# Editing a minibinder against a HipA-like protein

The target is a HipA-like protein from Saprospira grandis.

Target sequence: MRKATVLFKGEEAADIWQEKDGSFGFRYRDAWFADPLRPSIIFRMPKSQQEYRSEHLFAYFFSILPEGGFRKRLCRDLKIDEDDDFGLLLRLAVEDATGAITLKDVEDV

Starting minibinder: SEYVTRQMLAVMFAIESTKEFRKYIRDILLKNYGDEITEEEANKIADEVEKIRIDNLSKKDFSPDELREIRSQFRKILKKYLN

The two are predicted to dock like this:
Amino acid sequence: MRKATVLFKGEEAADIWQEKDGSFGFRYRDAWFADPLRPSIIFRMPKSQQEYRSEHLFAYFFSILPEGGFRKRLCRDLKIDEDDDFGLLLRLAVEDATGAITLKDVEDV
Amino acid sequence: SEYVTRQMLAVMFAIESTKEFRKYIRDILLKNYGDEITEEEANKIADEVEKIRIDNLSKKDFSPDELREIRSQFRKILKKYLN
């Protein structure tokens, strides 16, 4: 299982992980979820639900990944499997234009 | 354009507010293409991108192919104004 901490403006808000079967999970941290003053950090994954599961990498995280020729060059340079979306996500310090959501690598659990 | 279309797609999933979404799209466009487009054109592009976001607002799950298609639609919009 590979796992990263999801930060919102530098604060630990959630975890994202990939299971051995290749499926994905996302879960708001208990303190973040319970606090009504803490926002849903991703619009399409609101705090109406603490945990999300998916066969595919969640749309937000997939959408910040490079694609096409740039992805091929980047994966070649970093020696990452071009088809490994989660591996690419963990190795890249990718951000959307807001800069609010970042990842911190966490060792295998 | 790869960076810009990637950012458009990402904020589509991160941001609920039409006002905030349009602001970020316009800001990205002017930062990356300010020498090629006017503020009026940036607003028009943001409107077209917002329409695509709204058309997909009710959809709960997206496959990789669907996300690539949306990114392709964003690229086509940009092409109308940049080249």
């Amino acid at each position: 299982m590979r796992k990263a901490t999801v930060l919102f403006k530098g604060e630990e808000a959630a975890d994202i992980w990939q299971e051995k079967d290749g499926s994905f999970g996302f879960r708001y941290r208990d303190a973040w979820f319970a606090d009504p003053l803490r926002p849903s950090i991703i619009f399409r994954m609101p705090k109406s639900q603490q945990e999300y599961r998916s066969e595919h990498l969640f749309a937000y995280f997939f959408s910040i990944l490079p694609e096409g020729g740039f992805r091929k060059r980047l994966c070649r340079d970093l020696k990452i499997d071009e088809d490994d979306d989660f591996g690419l996500l963990l190795r890249l310090a990718v951000e959307d234009a807001t800069g609010a959501i970042t990842l911190k690598d966490v060792e295998d659990v | 354009s790869e960076y810009v279309t990637r950012q458009m797609l990402a904020v589509m999933f991160a941001i609920e507010s039409t006002k905030e979404f349009r602001k970020y799209i316009r800001d990205i466009l002017l930062k990356n293409y300010g020498d090629e487009i006017t503020e009026e054109e940036a607003n028009k592009i943001a409107d077209e991108v917002e329409k695509i976001r709204i058309d997909n607002l009710s959809k709960k799950d997206f496959s990789p192919d669907e996300l690539r298609e949306i990114r392709s639609q964003f690229r086509k919009i940009l092409k109308k104004y940049l080249n």

All structures and binding effects here are computed rather than measured, and they may be mistaken.

Design 1. The edit is E2D, made on the starting sequence, which serves as the first template (the best design so far). Binder E2, at the start of helix 1, hydrogen bonds to the backbone of target E67. Predicted binding is essentially unchanged, and the template stays. The shorter aspartate makes no lasting contact with the target, so this hydrogen bond seems to contribute little.

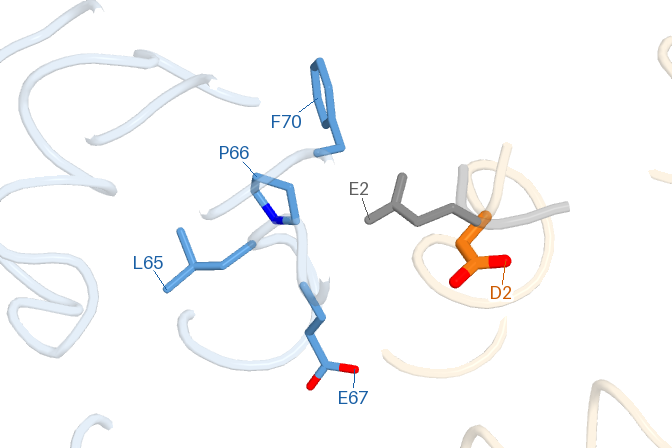
E2D beside target P66 and E67, with the old side chain in gray, the new one in orange and the target's residues in blue. The close-ups each come from a single predicted structure, whose polar contacts are dashed; some don't hold up in repeat predictions, and the text doesn't count them.

Design 2. F62A changes a binder loop residue whose ring rests against target A59. The edit is computed to be unfavorable and is dropped. Alanine only grazes A59, and binder A14 loses its backbone hydrogen bond to target F43. A methyl group may be too small to fill this part of the interface and keep its surroundings in place.

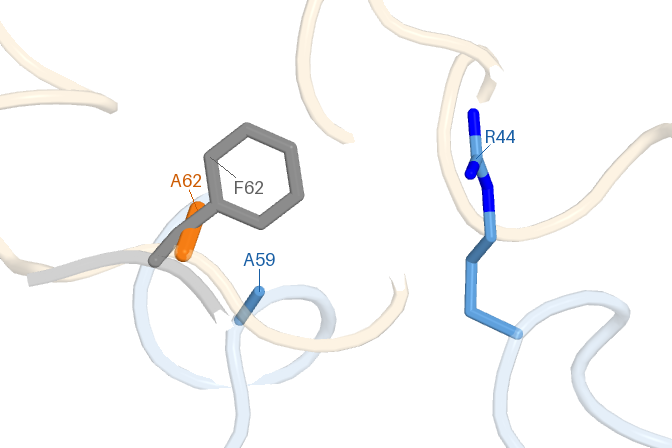
F62A with target R44 and A59.

Design 3. A10S falls in helix 1, where the alanine lies against target Y60 and its backbone hydrogen bonds to target S63. This design is predicted to bind more tightly and becomes the template. The serine only brushes target S63 and I64. Binder L57 gains a backbone hydrogen bond to target R44, while binder Q7 loses contacts with target D96 and A97. A small shift in how the binder sits is possible, but the contacts do not clearly explain the gain.

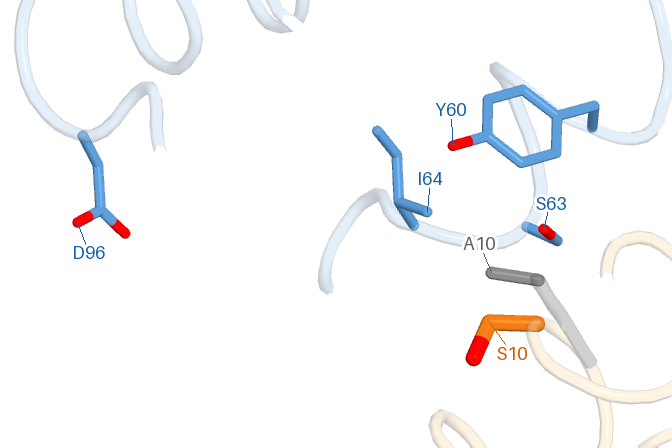
A10S among target Y60, S63, I64 and D96.

Design 4. I15V+F62L alters two binder loop residues: I15 skims target F43, and F62 meets target A59. Computed binding stays about level, so neither edit is kept. V15 lightly touches target F43 and T98, and L62 scarcely reaches A59. Several packing contacts appear elsewhere, and binder R75 loses its salt bridge to target E67. Leucine may retain useful bulk that alanine lacks, although the second edit and the different template blur the comparison with design 2.

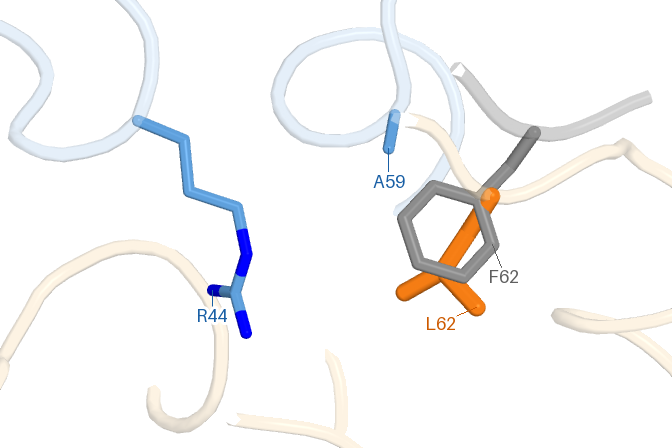
The F62L edit near target R44 and A59.

Design 5. E2Y+R75N replaces two binder residues that share a partner. E2 hydrogen bonds to the backbone of target E67, and R75, in helix 4, forms a salt bridge with its side chain. The pair is predicted to bind more weakly and is set aside. Y2 keeps the hydrogen bond and lies against target P66, E67 and F70, while N75 loses touch with the target. Binder R68 picks up a salt bridge to E67, but binder R6 and R71 give up packing against target P66 and E67, respectively. The tyrosine may disturb these arginines, or the charge of R75 may be missed. The two effects cannot be separated.

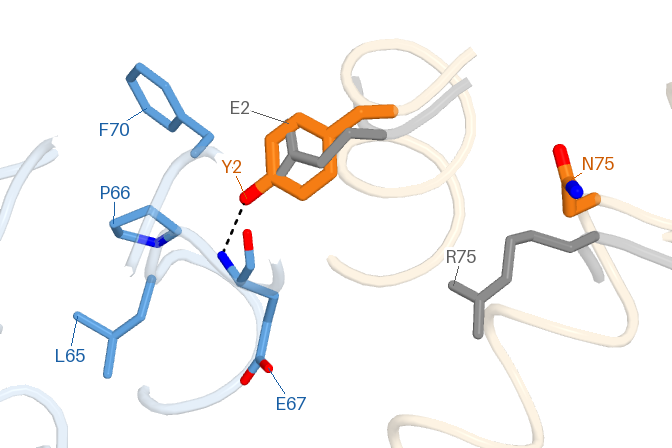
E2Y+R75N with target L65, P66, E67 and F70.

Design 6. A14I sits at the end of helix 1, where the template's alanine makes only slight contact with target F43 and Y60. The computed effect is neutral, and the template is retained. Isoleucine settles against target Y60 and D96, and binder M12, L57 and F62 add contacts around target F43 and R44. There appears to be room for a larger residue, though covering the charged D96 with a nonpolar group may offset the extra packing.

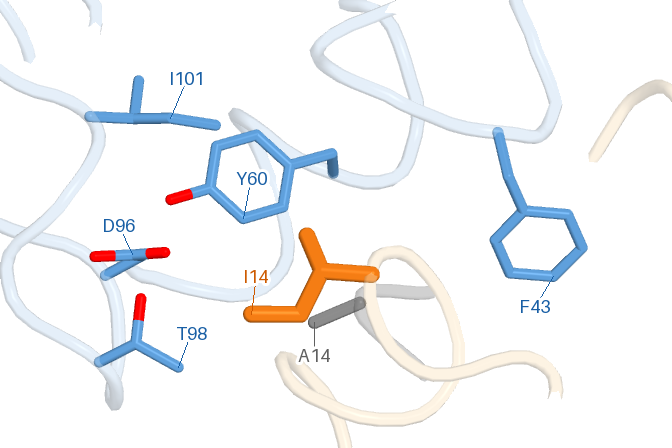
A14I with target F43, Y60, D96 and T98.

Design 7. L67Y changes a helix 4 leucine that nestles against target A59 and F62. The edit is computed to be strongly unfavorable and is discarded. The model no longer places the binder reliably, so there are no new contacts to interpret. A long, rigid aromatic side chain probably does not fit where these two helices meet.

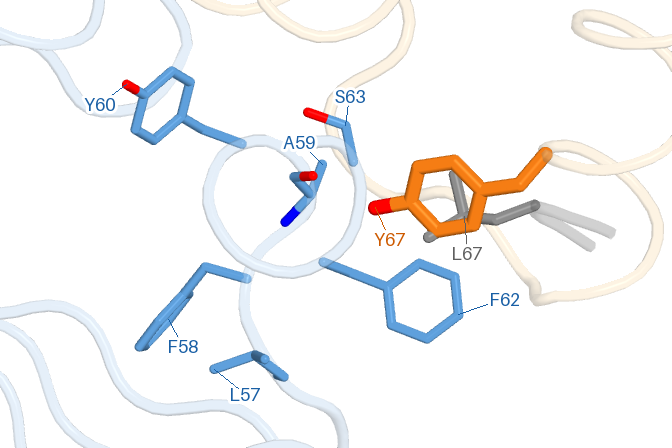
L67Y facing target A59, Y60, F62 and S63.

Design 8. K60M replaces a binder loop lysine that has no consistent contact with the target. Tighter binding is predicted, and the edit joins A10S in the template. Methionine lies along target R44. Binder F62 now also meets R44, and binder L57 meets target F43. A flexible, uncharged side chain can cover the hydrocarbon stem of an arginine, and removing the lysine probably also relieves repulsion between two positive charges.

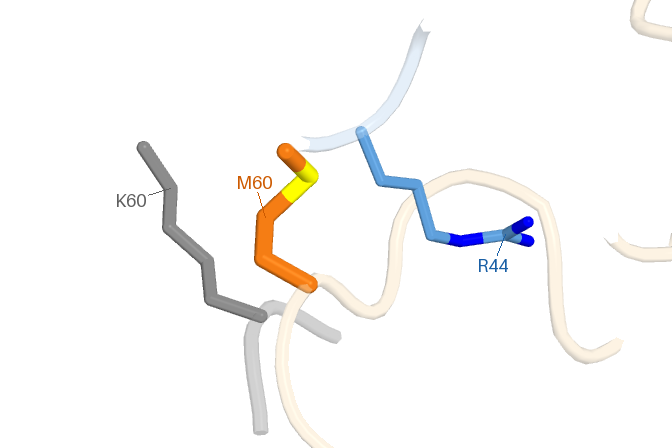
K60M next to target R44.

Design 9. E16L lies in the loop after helix 1, where the glutamate leans on target F43. This design is predicted to bind much more weakly and is not carried forward. Leucine fails to hold any target contact. Binder S10 and L57 lose hydrogen bonds to target A97 and R44, and binder I15 leaves target T98. Although leucine looks like a natural partner for a phenylalanine, these scattered losses suggest that the glutamate helps set the loop's shape or position.

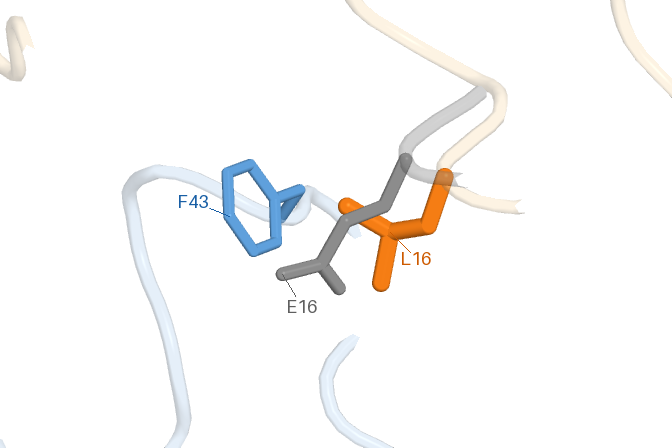
E16L near target F43.

Design 10. D61E+L67V combines an edit at binder D61, a loop residue with no stable target contact, and one at binder L67, which touches target A59 and F62. The combination is computed to be favorable, and both edits enter the template. E61 still stays clear of the target, while V67 contacts target A59, F62 and now S63. Elsewhere, binder R6 gains a hydrogen bond to the backbone of target I64, and binder Q7 and S10 meet target A97 and Y60. Hydrogen bonds from binder S10 and R71 are lost, as is some packing by binder E2. A compact valine may let the helix seat more snugly, which would fit the tyrosine result, but neither edit is tested alone.

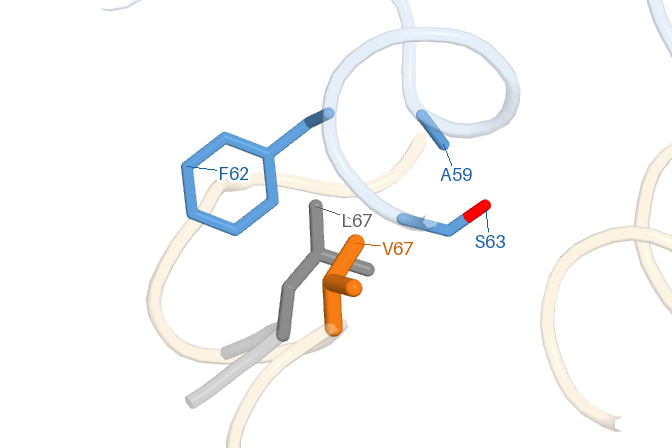
The L67V edit against target A59, F62 and S63.

Design 11. F13A changes the helix 1 residue that spans target R44, A59, Y60 and S63. Predicted binding is far weaker, and the template keeps its phenylalanine. No dependable bound arrangement emerges for the variant. The ring likely acts as a central anchor between the target's loop and helix, filling a space that alanine would leave empty.

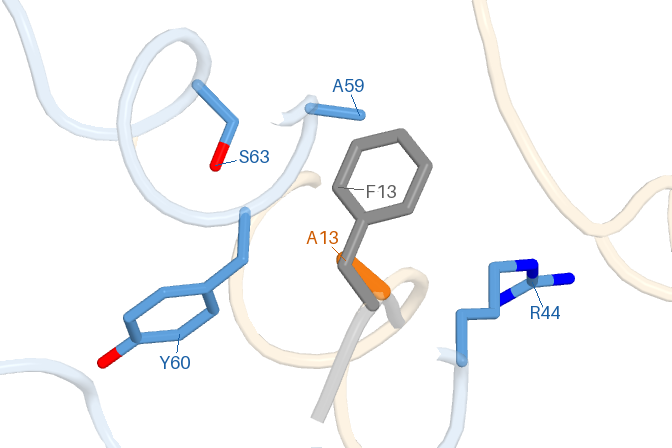
F13A amid target R44, A59, Y60 and S63.

Design 12. E2D is tried on the current template, where binder E2 touches target E67 and hydrogen bonds to its backbone, bringing two negative charges close together. As in design 1, the prediction hardly moves, and the edit is left out. Aspartate makes only glancing contact with target P66 and E67. Any cost of losing the hydrogen bond may be balanced by reduced repulsion.

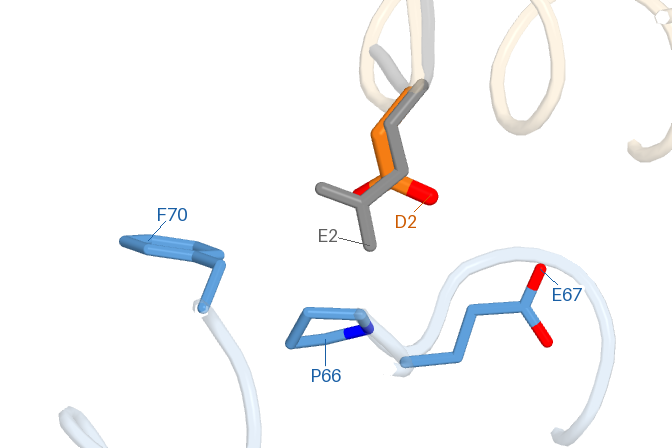
E2D with target P66, E67 and F70.

Design 13. In R6V+L57W, binder R6 of helix 1 runs along target I64, L65 and P66 and hydrogen bonds to the I64 backbone, while binder L57, in a loop, touches target F43. Together the edits are computed to be highly unfavorable, and both are dropped. V6 reaches only I64 and cannot make the side-chain hydrogen bond, whereas W57 still contacts F43. The lost reach of the arginine is the more visible explanation, but the tryptophan's bulk could also be responsible.

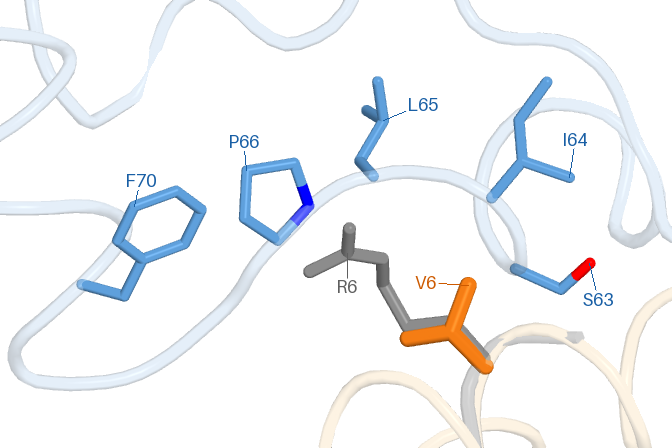
The R6V edit beside target I64, L65 and P66.

Design 14. Q7L+R53H changes binder Q7, which touches target A97, and binder R53, a helix 3 residue with no regular target contact. The pair is computed to be roughly neutral, leaving the template as it is. L7 rests on target D96 instead, and H53 remains out of contact. The hydrogen bond from binder R6 to target I64 disappears, along with packing of binder S10 on target Y60 and binder F62 on target A59. These contacts seem dispensable here, so that hydrogen bond alone is unlikely to account for design 13.

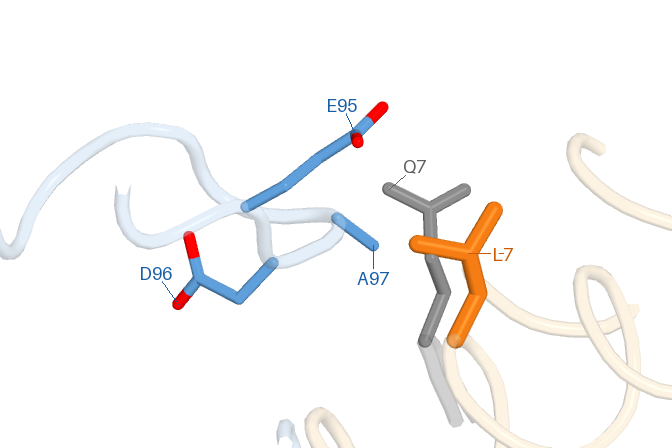
The Q7L edit near target E95, D96 and A97.

Design 15. A14R replaces an alanine that, in this template, touches target Y60 and shares a backbone hydrogen bond with target F43. The design is predicted to bind about as tightly as before and is not adopted. Arginine keeps both interactions, forms a salt bridge with target D96, hydrogen bonds to target T98 and the I41 backbone, and touches target I42 and I101. Meanwhile, binder R6, I15 and Y24 each lose some packing. Those losses and the cost of stripping water from a charged group may cancel the gains. As with isoleucine, more contacts at this position bring no predicted benefit.

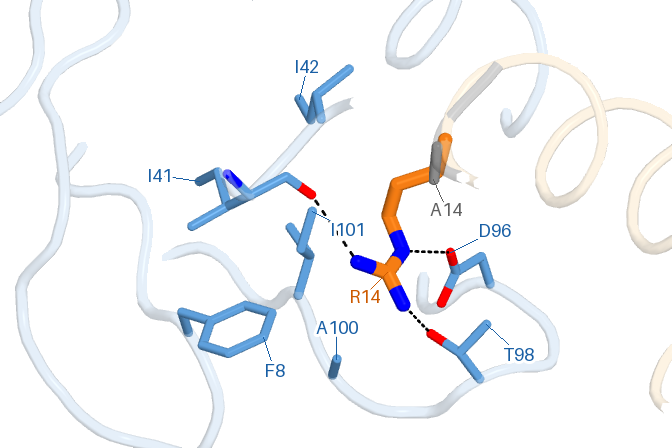
A14R with target I41, I42, D96, T98 and I101.

Design 16. M60R+R71M edits binder M60, which lies along target R44, and binder R71 in helix 4, which forms a salt bridge with target E67 and hydrogen bonds to the backbone of target S63. Much weaker binding is predicted, and the template stands. R60 only skims target F43, R44 and P46, M71 has no persistent target contact, and binder R6 loses its hydrogen bond to target I64. The pair returns a positive charge to the vicinity of R44 and removes one beside E67. Both changes plausibly hurt, but their shares are unknown.

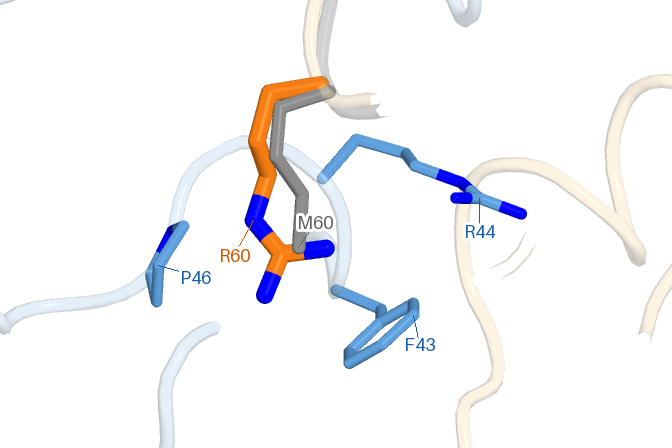
The M60R edit near target F43, R44 and P46.

The best design overall is design 10, which carries A10S+K60M+D61E+L67V. It is predicted to bind much more tightly than the starting minibinder, and its interface is modelled with confidence.

Final sequence: SEYVTRQMLSVMFAIESTKEFRKYIRDILLKNYGDEITEEEANKIADEVEKIRIDNLSKMEFSPDEVREIRSQFRKILKKYLN

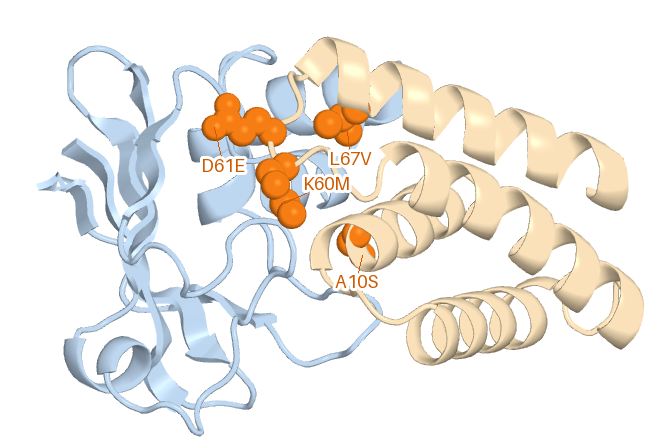
The final complex, with the target in pale blue, the binder in pale orange and the side chains that differ from the start as orange spheres.

For this target, the predictions favor a nonpolar core against the helix bearing target A59, Y60, F62 and S63. Binder F13 supplies the aromatic anchor, and position 67 suits a compact aliphatic residue such as valine or leucine. Binder position 62 appears to need some hydrophobic bulk, and serine is preferred to alanine at position 10. Along the target's F43 and R44 loop, the predictions favor glutamate at binder position 16 and an uncharged methionine at position 60. On the side of target I64 to E67, they support keeping binder R6, R71 and, less firmly, R75, although each was replaced only as part of a pair.

The changes to avoid are alanine at binder position 13 or 62, tyrosine at 67, leucine at 16 and probably a positive charge at 60. Binder position 14 accepts isoleucine or arginine, and position 2 accepts aspartate, all without a predicted gain.